Designing a minibinder for a bacterial RNA 2',3'-cyclic phosphodiesterase

The binder covers a surface of strands and loops on this bacterial RNA 2',3'-cyclic phosphodiesterase. Arginines and a lysine lie among hydrophobic side chains, beside a loop carrying several acidic residues.

Target sequence: MRTFIAIKLPNEVKELLRSIQTGLDRGFHGVSWVKPESIHLTLKFLGEIDDAKVRAIAAELEKAAQGIGPFNLELESVGAFPNARAPRVLWAGIKENPELARLQQNIEKSLVSIGFEAEDRPFTPHLTLCRIKSAEDGRSLGKLLSESRVEAKAAFPVSSFAFIKSVLKPSGAEYTPIREFALTAQNN

Starting binder, 65 residues: SPIIIVDGKEYTVEEAFDLPEELGMTKEQADELFNILLDYAIGVLTEKKLLKKVEEFMEKFRASQ

Predicted structure:
């Protein structure tokens, strides 16, 4: 089964992301917009795993959640990869947050102990808005982004994260939570 | 940063988006390579998995020539 670990977004944030996508879409054939209901803040992709590993992964994720309480996240801006002149991905950024960084680091460390590969890049939390396969459409969308005052301003609480199964369907990817993990750390 | 090696030449991930035109890939081949590069860009692939998947793709591409 294909799986990943993510923070789910509130409906208000998904609606904001939809309005941003709609404001930028000019009927680009070479741009694949991510469905707002499919947008997650991904902490780690696990790829294809054996069903037999689900229990062990869930146990490590429970450990990763220990010592982390609820926190708030803020959307920051809309950016582009690799750059705004020739974008291949547009994303909404997440303002740096020490608790989010600690959660992500805990997840990485816990899963390495059971054989998962660690990410080599610094964790840069973001929400993917679209993937761009046409260089021409990319240049047009990048110019539109630079000329527009797109604001991805929202704040939202985080009190859990999820271990999620992904299944490809004719209608697109469908996501099913395998397990959710509460962030319940106490000050005592 | 990952460095992709194709025929002894080094490419960054950004530069590798130009490989389909440089090597005359079909649209299907270009789409396959683009999906690999985009998966790295959005964090689906680690650097190590990116390099392995690009190597496997290039072996398949060369075999089709």
């Amino acid at each position: 089964m294909r799986t990943f670990i993510a923070i789910k977004l509130p409906n208000e944030v998904k609606e904001l992301l939809r309005s941003i996508q709609t404001g930028l879409d000019r009927g680009f054939h070479g741009v694949s917009w991510v469905k707002p209901e499919s947008i997650h803040l991904t902490l780690k992709f696990l790829g294809e795993i054996d069903d037999a590993k689900v229990r062990a992964i869930a146990a490590e994720l429970e450990k990763a959640a220990q010592g982390i309480g609820p926190f708030n996240l803020e959307l920051e801006s809309v950016g582009a990869f690799p750059n705004a002149r020739a974008p291949r991905v547009l994303w909404a950024g997440i303002k740096e947050n020490p608790e989010l960084a600690r959660l992500q680091q805990n997840i990485e460390k816990s899963l390495v102990s059971i054989g998962f590969e660690a990410e080599d890049r610094p964790f840069t939390p973001h929400l993917t808005l679209c993937r761009i396969k046409s260089a021409e459409d990319g240049r047009s969308l990048g110019k539109l982004l630079s000329e527009s005052r797109v604001e991805a301003k929202a704040a939202f609480p985080v009190s859990s994260f999820a271990f999620i199964k992904s299944v490809l369907k004719p209608s697109g990817a469908e996501y099913t939570p395998i397990r959710e993990f509460a962030l319940t750390a106490q000050n005592n | 940063s990952p460095i992709i090696i194709v025929d002894g030449k080094e490419y960054t991930v950004e530069e590798a988006f130009d490989l389909p035109e440089e090597l005359g890939m079909t649209k299907e081949q270009a789409d396959e390579l683009f999906n690999i590069l985009l998966d790295y860009a959005i964090g689906v692939l680690t650097e190590k998995k990116l390099l392995k998947k690009v190597e496997e793709f290039m072996e398949k591409f060369r075999a089709s020539q």

Every structure and binding effect here comes from a computer model, not from measurement. Each trial alters the parent sequence, the best design up to that point.

1. Q: The binder's D39, in helix 2, forms a salt bridge with target R131. How does swapping D to Y at position 39 alter the interaction?

A: The predicted interaction is greatly diminished, and the binder has no reliable placement. Tyrosine is bulky and neutral, so it probably cannot replace the charge pairing with arginine.

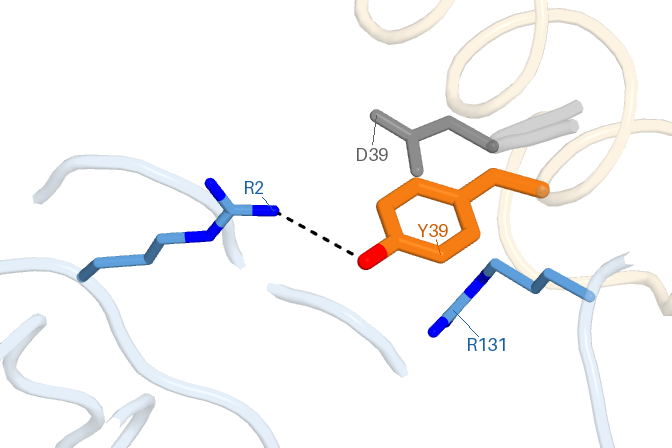
D to Y at position 39 with target R2 and R131; the old side chain is gray, the new one orange and target residues blue. These views use one predicted model apiece and draw its polar contacts as dashes; some don't hold up in repeat predictions, and the text doesn't count them.

2. Q: Is D to E at position 39, the same partner of target R131, a good or bad idea for binding?

A: Bad, by the prediction: binding drops sharply and the pose becomes uncertain. Glutamate keeps the charge but is one carbon longer, which suggests that reach matters too.

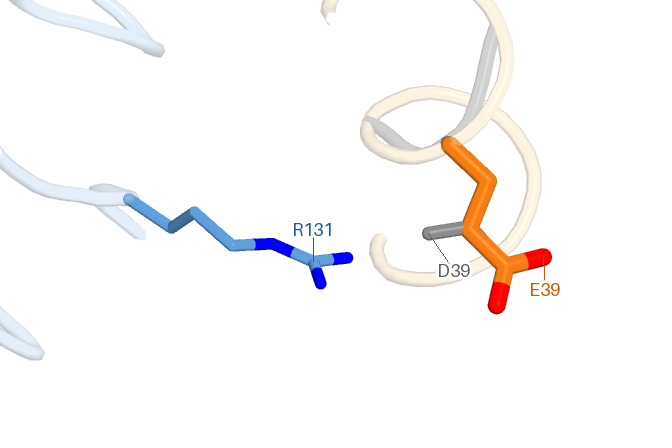
D to E at position 39, overlaid on the parent's pose, with target R131.

3. Q: The binder's L38, in helix 2, rests against target R88 and R131. Does L to K at position 38 reduce affinity?

A: Yes, predicted affinity falls steeply, with no dependable pose. Leucine can lie along the hydrocarbon stems of arginines, whereas lysine likely brings an unwelcome charge between them.

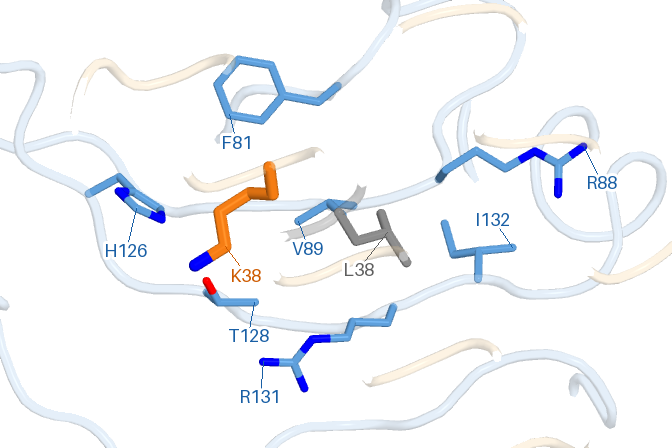
L to K at position 38 with target residues including R88, V89 and R131.

4. Q: The binder's G43, in a loop, only grazes target F45, E119 and R121. What outcome is expected from G to E at position 43?

A: Binding is likely much impaired, and the model cannot settle on a complex. The loop may need glycine's small size or its unusual backbone angles.

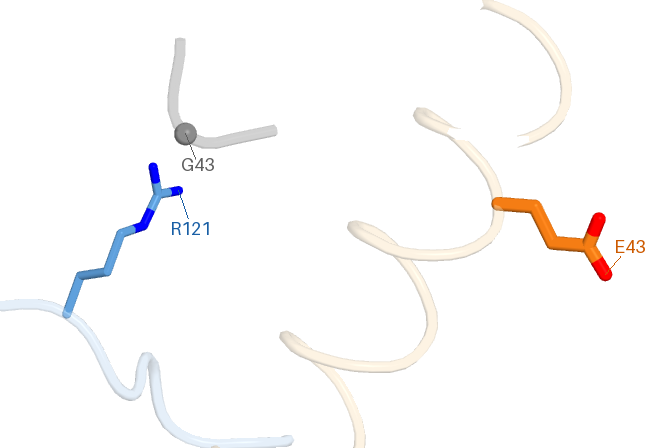
G to E at position 43, overlaid on the parent's pose, with target R121.

5. Q: The binder's Y40, in helix 2, lies against target R121 and makes a backbone hydrogen bond with it. What does Y to F at position 40 do to the interaction?

A: It leaves the predicted interaction about the same. F40 keeps both contacts, so the hydroxyl appears dispensable. The parent sequence retains tyrosine.

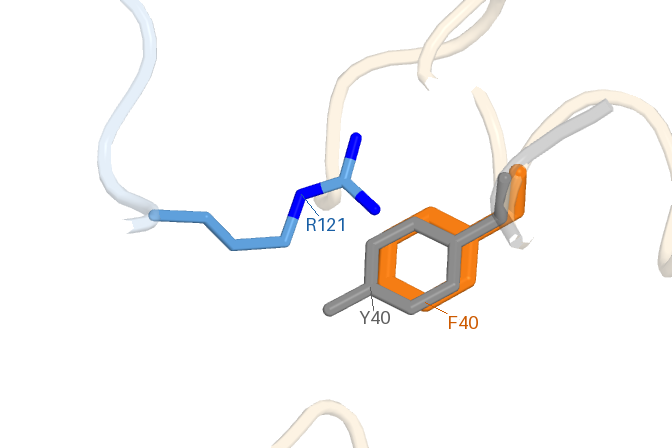
Y to F at position 40 with target R121.

6. Q: The binder's K48, in helix 3, touches target E117. Is K to E at position 48 a good idea?

A: The model says no: binding drops heavily and no trustworthy pose emerges. A negative charge here is probably repelled by the target's acidic loop.

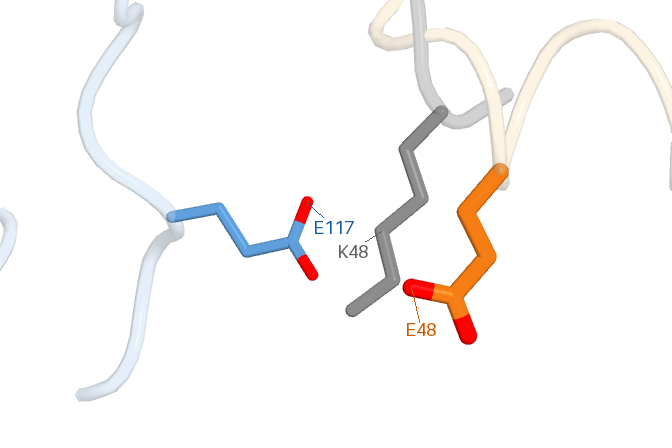
K to E at position 48 with target E117.

7. Q: The binder's Y40 contacts target R121, and its loop residue V44 leans on target F45. Do Y to T at position 40 and V to A at position 44 together reduce affinity?

A: Yes, greatly in the prediction, leaving the binder's placement unresolved. Both swaps shrink a contacting side chain, plausibly costing packing, but their effects cannot be separated.

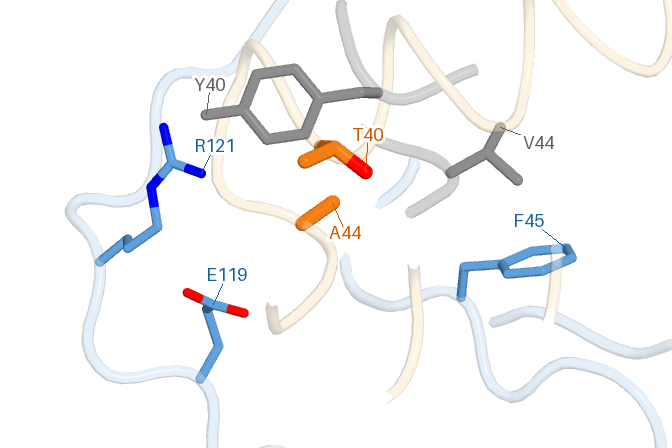
Y to T at position 40 and V to A at position 44 with target F45, E119 and R121.

8. Q: The binder's P2, in a loop, has no consistent target contact, while D31 in helix 2 brushes target K133. What should we expect from P to V at position 2 with D to N at position 31?

A: Binding is likely impaired, and the pose is doubtful. Losing a negative charge near K133 could matter, but so could losing proline's rigidity.

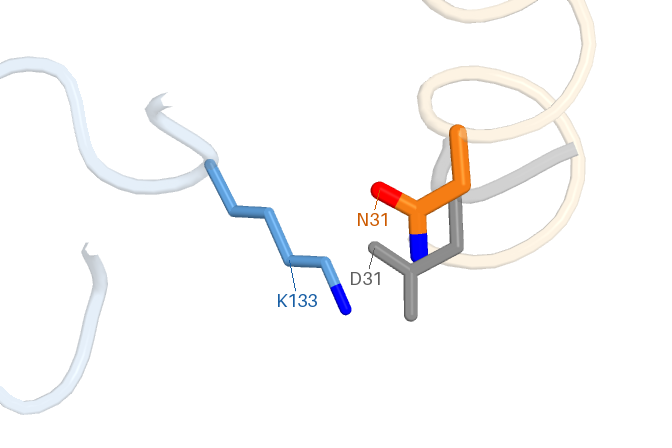
D to N at position 31 with target K133.

9. Q: The binder's F34, in helix 2, sits against target K133. How does F to L at position 34 change the interaction?

A: The predicted interaction is greatly enhanced. L34 still touches K133, and the binder's D31 gains a salt bridge with that lysine. The smaller side chain may let the charges approach. This becomes the parent sequence.

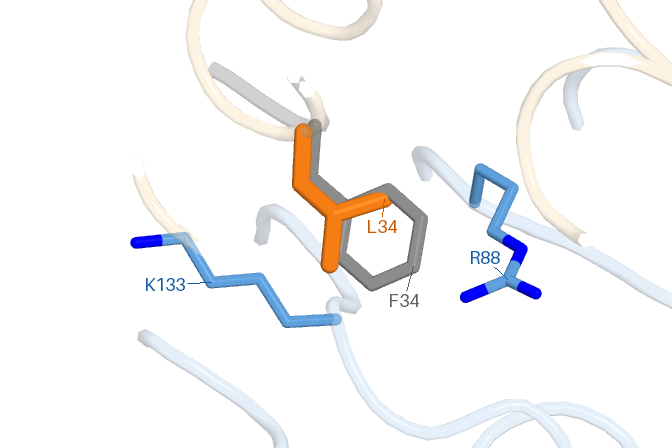
F to L at position 34 with target R88 and K133.

10. Q: The binder's loop residue L45 makes a backbone hydrogen bond with target R121, and its K49 in helix 3 forms a salt bridge with target E117. Are L to K at position 45 and K to R at position 49 a good idea together?

A: Apparently not, since predicted binding drops. K45 keeps the backbone bond and the binder's K48 gains one with target D120, but R49 scarcely reaches E117. The lost salt bridge may be responsible, though neither swap is tested alone.

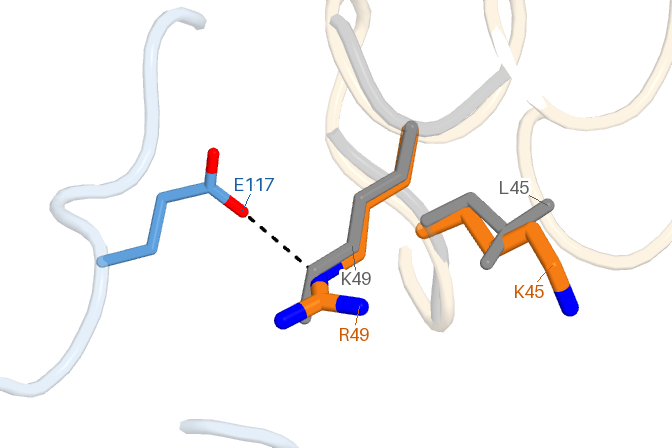
L to K at position 45 and K to R at position 49 with target E117.

11. Q: The binder's F17, in helix 1, lies against target R88. Does F to Y at position 17 reduce affinity?

A: Yes, computed affinity falls a long way. Y17 still meets R88, but the binder's N35 loses a hydrogen bond to target R131. The contacts do not readily explain why one hydroxyl costs so much.

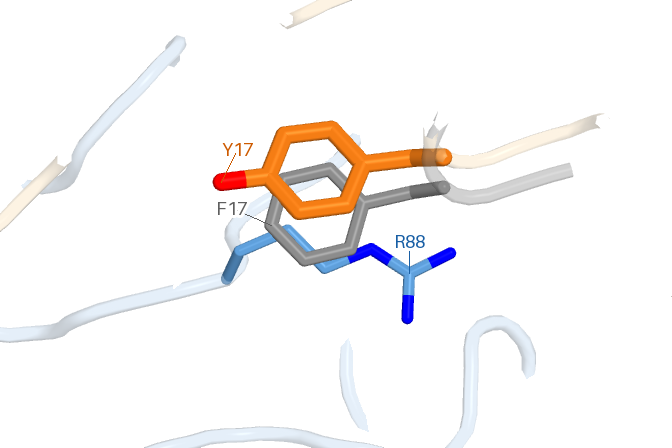
F to Y at position 17 with target R88.

12. Q: The binder's Y40 still lies along target R121. What is the expected outcome of Y to E at position 40?

A: Binding is likely far weaker, with no convincing pose. Since phenylalanine serves here and glutamate does not, this arginine seems to favor a ring over an opposite charge.

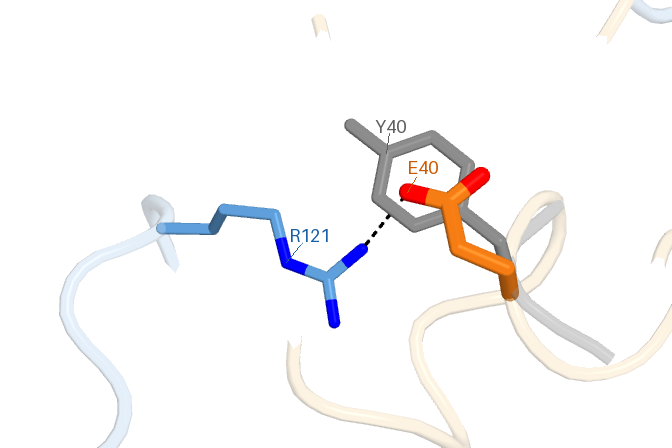
Y to E at position 40 with target R121.

13. Q: The binder's L38 now touches target R88, R131 and K133. How does L to E at position 38 affect the interaction?

A: The modelled interaction is severely diminished, and no firm placement is found. Both charges fare poorly here, suggesting a need for nonpolar packing despite the positive surroundings.

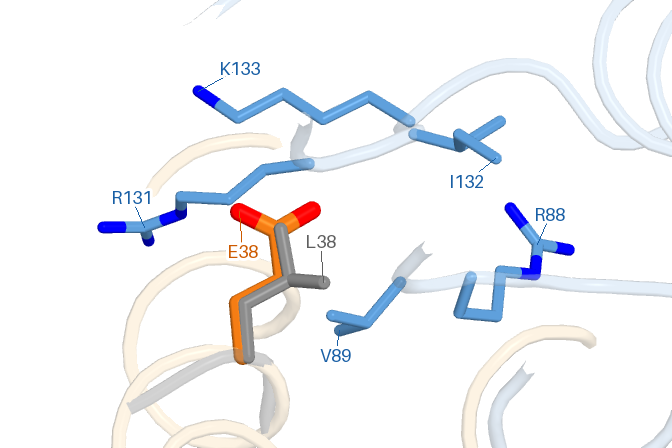
L to E at position 38, overlaid on the parent's pose, with target R88, V89, R131, I132 and K133.

14. Q: The binder's L38 has those same neighbors, and its L45 makes the backbone bond with target R121. Is L to I at position 38 with L to F at position 45 a good or bad idea?

A: Good, by the prediction: affinity rises. I38 contacts target V89 and R131, and the binder's F45 keeps the backbone bond. Elsewhere, binder V13 meets target F81, binder F17 meets target P82, and binder K48 gains a backbone hydrogen bond with target D120. Better hydrophobic fit is plausible, but neither swap can take sole credit. Both enter the parent sequence.

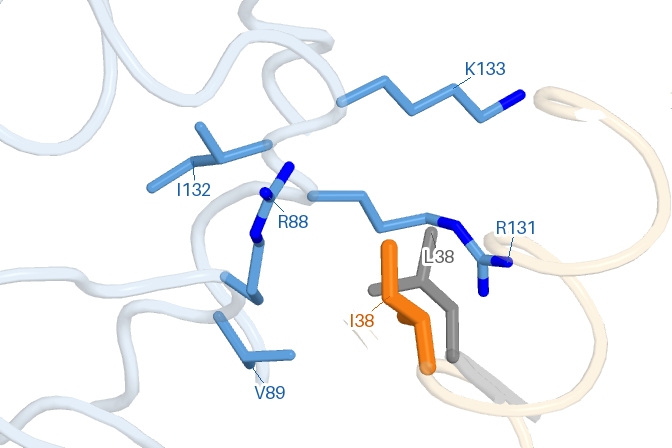
L to I at position 38 with target R88, V89, R131, I132 and K133.

15. Q: The binder's N35, in helix 2, hydrogen-bonds to target R131 and K133. Does N to D at position 35 reduce affinity?

A: No, it raises predicted affinity. D35 forms salt bridges with both, adding charge without changing size. That probably outweighs the binder's lost V13 contact with target F81 and the lost backbone bonds from its E47 and K48 to target D120. The swap is kept.

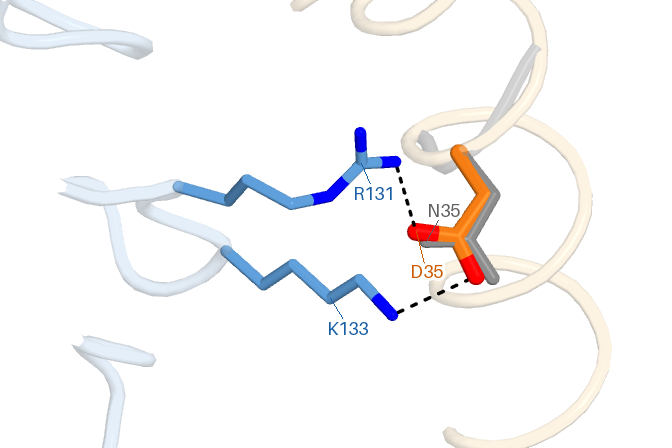
N to D at position 35 with target R131 and K133.

The best design overall carries L34, D35, I38 and F45. It is predicted to bind far better than the start, with a confidently modelled interface.

Final binder: SPIIIVDGKEYTVEEAFDLPEELGMTKEQADELLDILIDYAIGVFTEKKLLKKVEEFMEKFRASQ

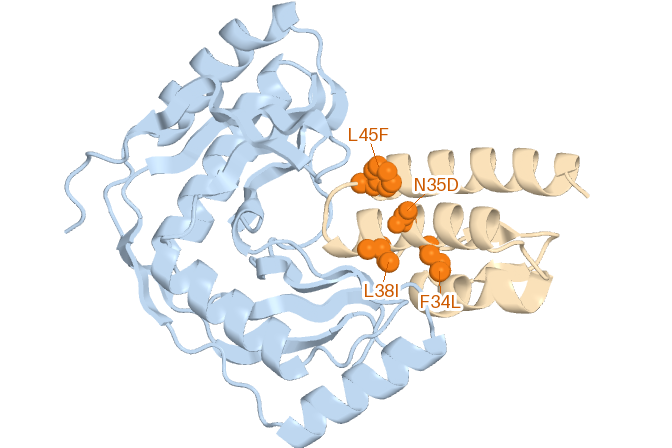
The final complex, with the target pale blue, the binder pale orange and side chains differing from the start as orange spheres.

What does this target want? The predictions favor aspartates at binder positions 35 and 39, facing the target's R131 and K133 patch, with leucine rather than phenylalanine at 34. They favor a branched hydrophobic residue at 38, an aromatic ring at 40 against target R121, phenylalanine at 17 against target R88, and lysine at 48 beside target E117. Binder I42 and V44 supply hydrophobic contact with target V89 and F45, while position 45 bonds through its backbone, its phenylalanine supported only alongside I38.

The predictions disfavor either charge at binder position 38, glutamate at 39, 40, 43 or 48, and tyrosine at 17 or 39. On this positive surface, negative charge appears to help only where its position and reach fit.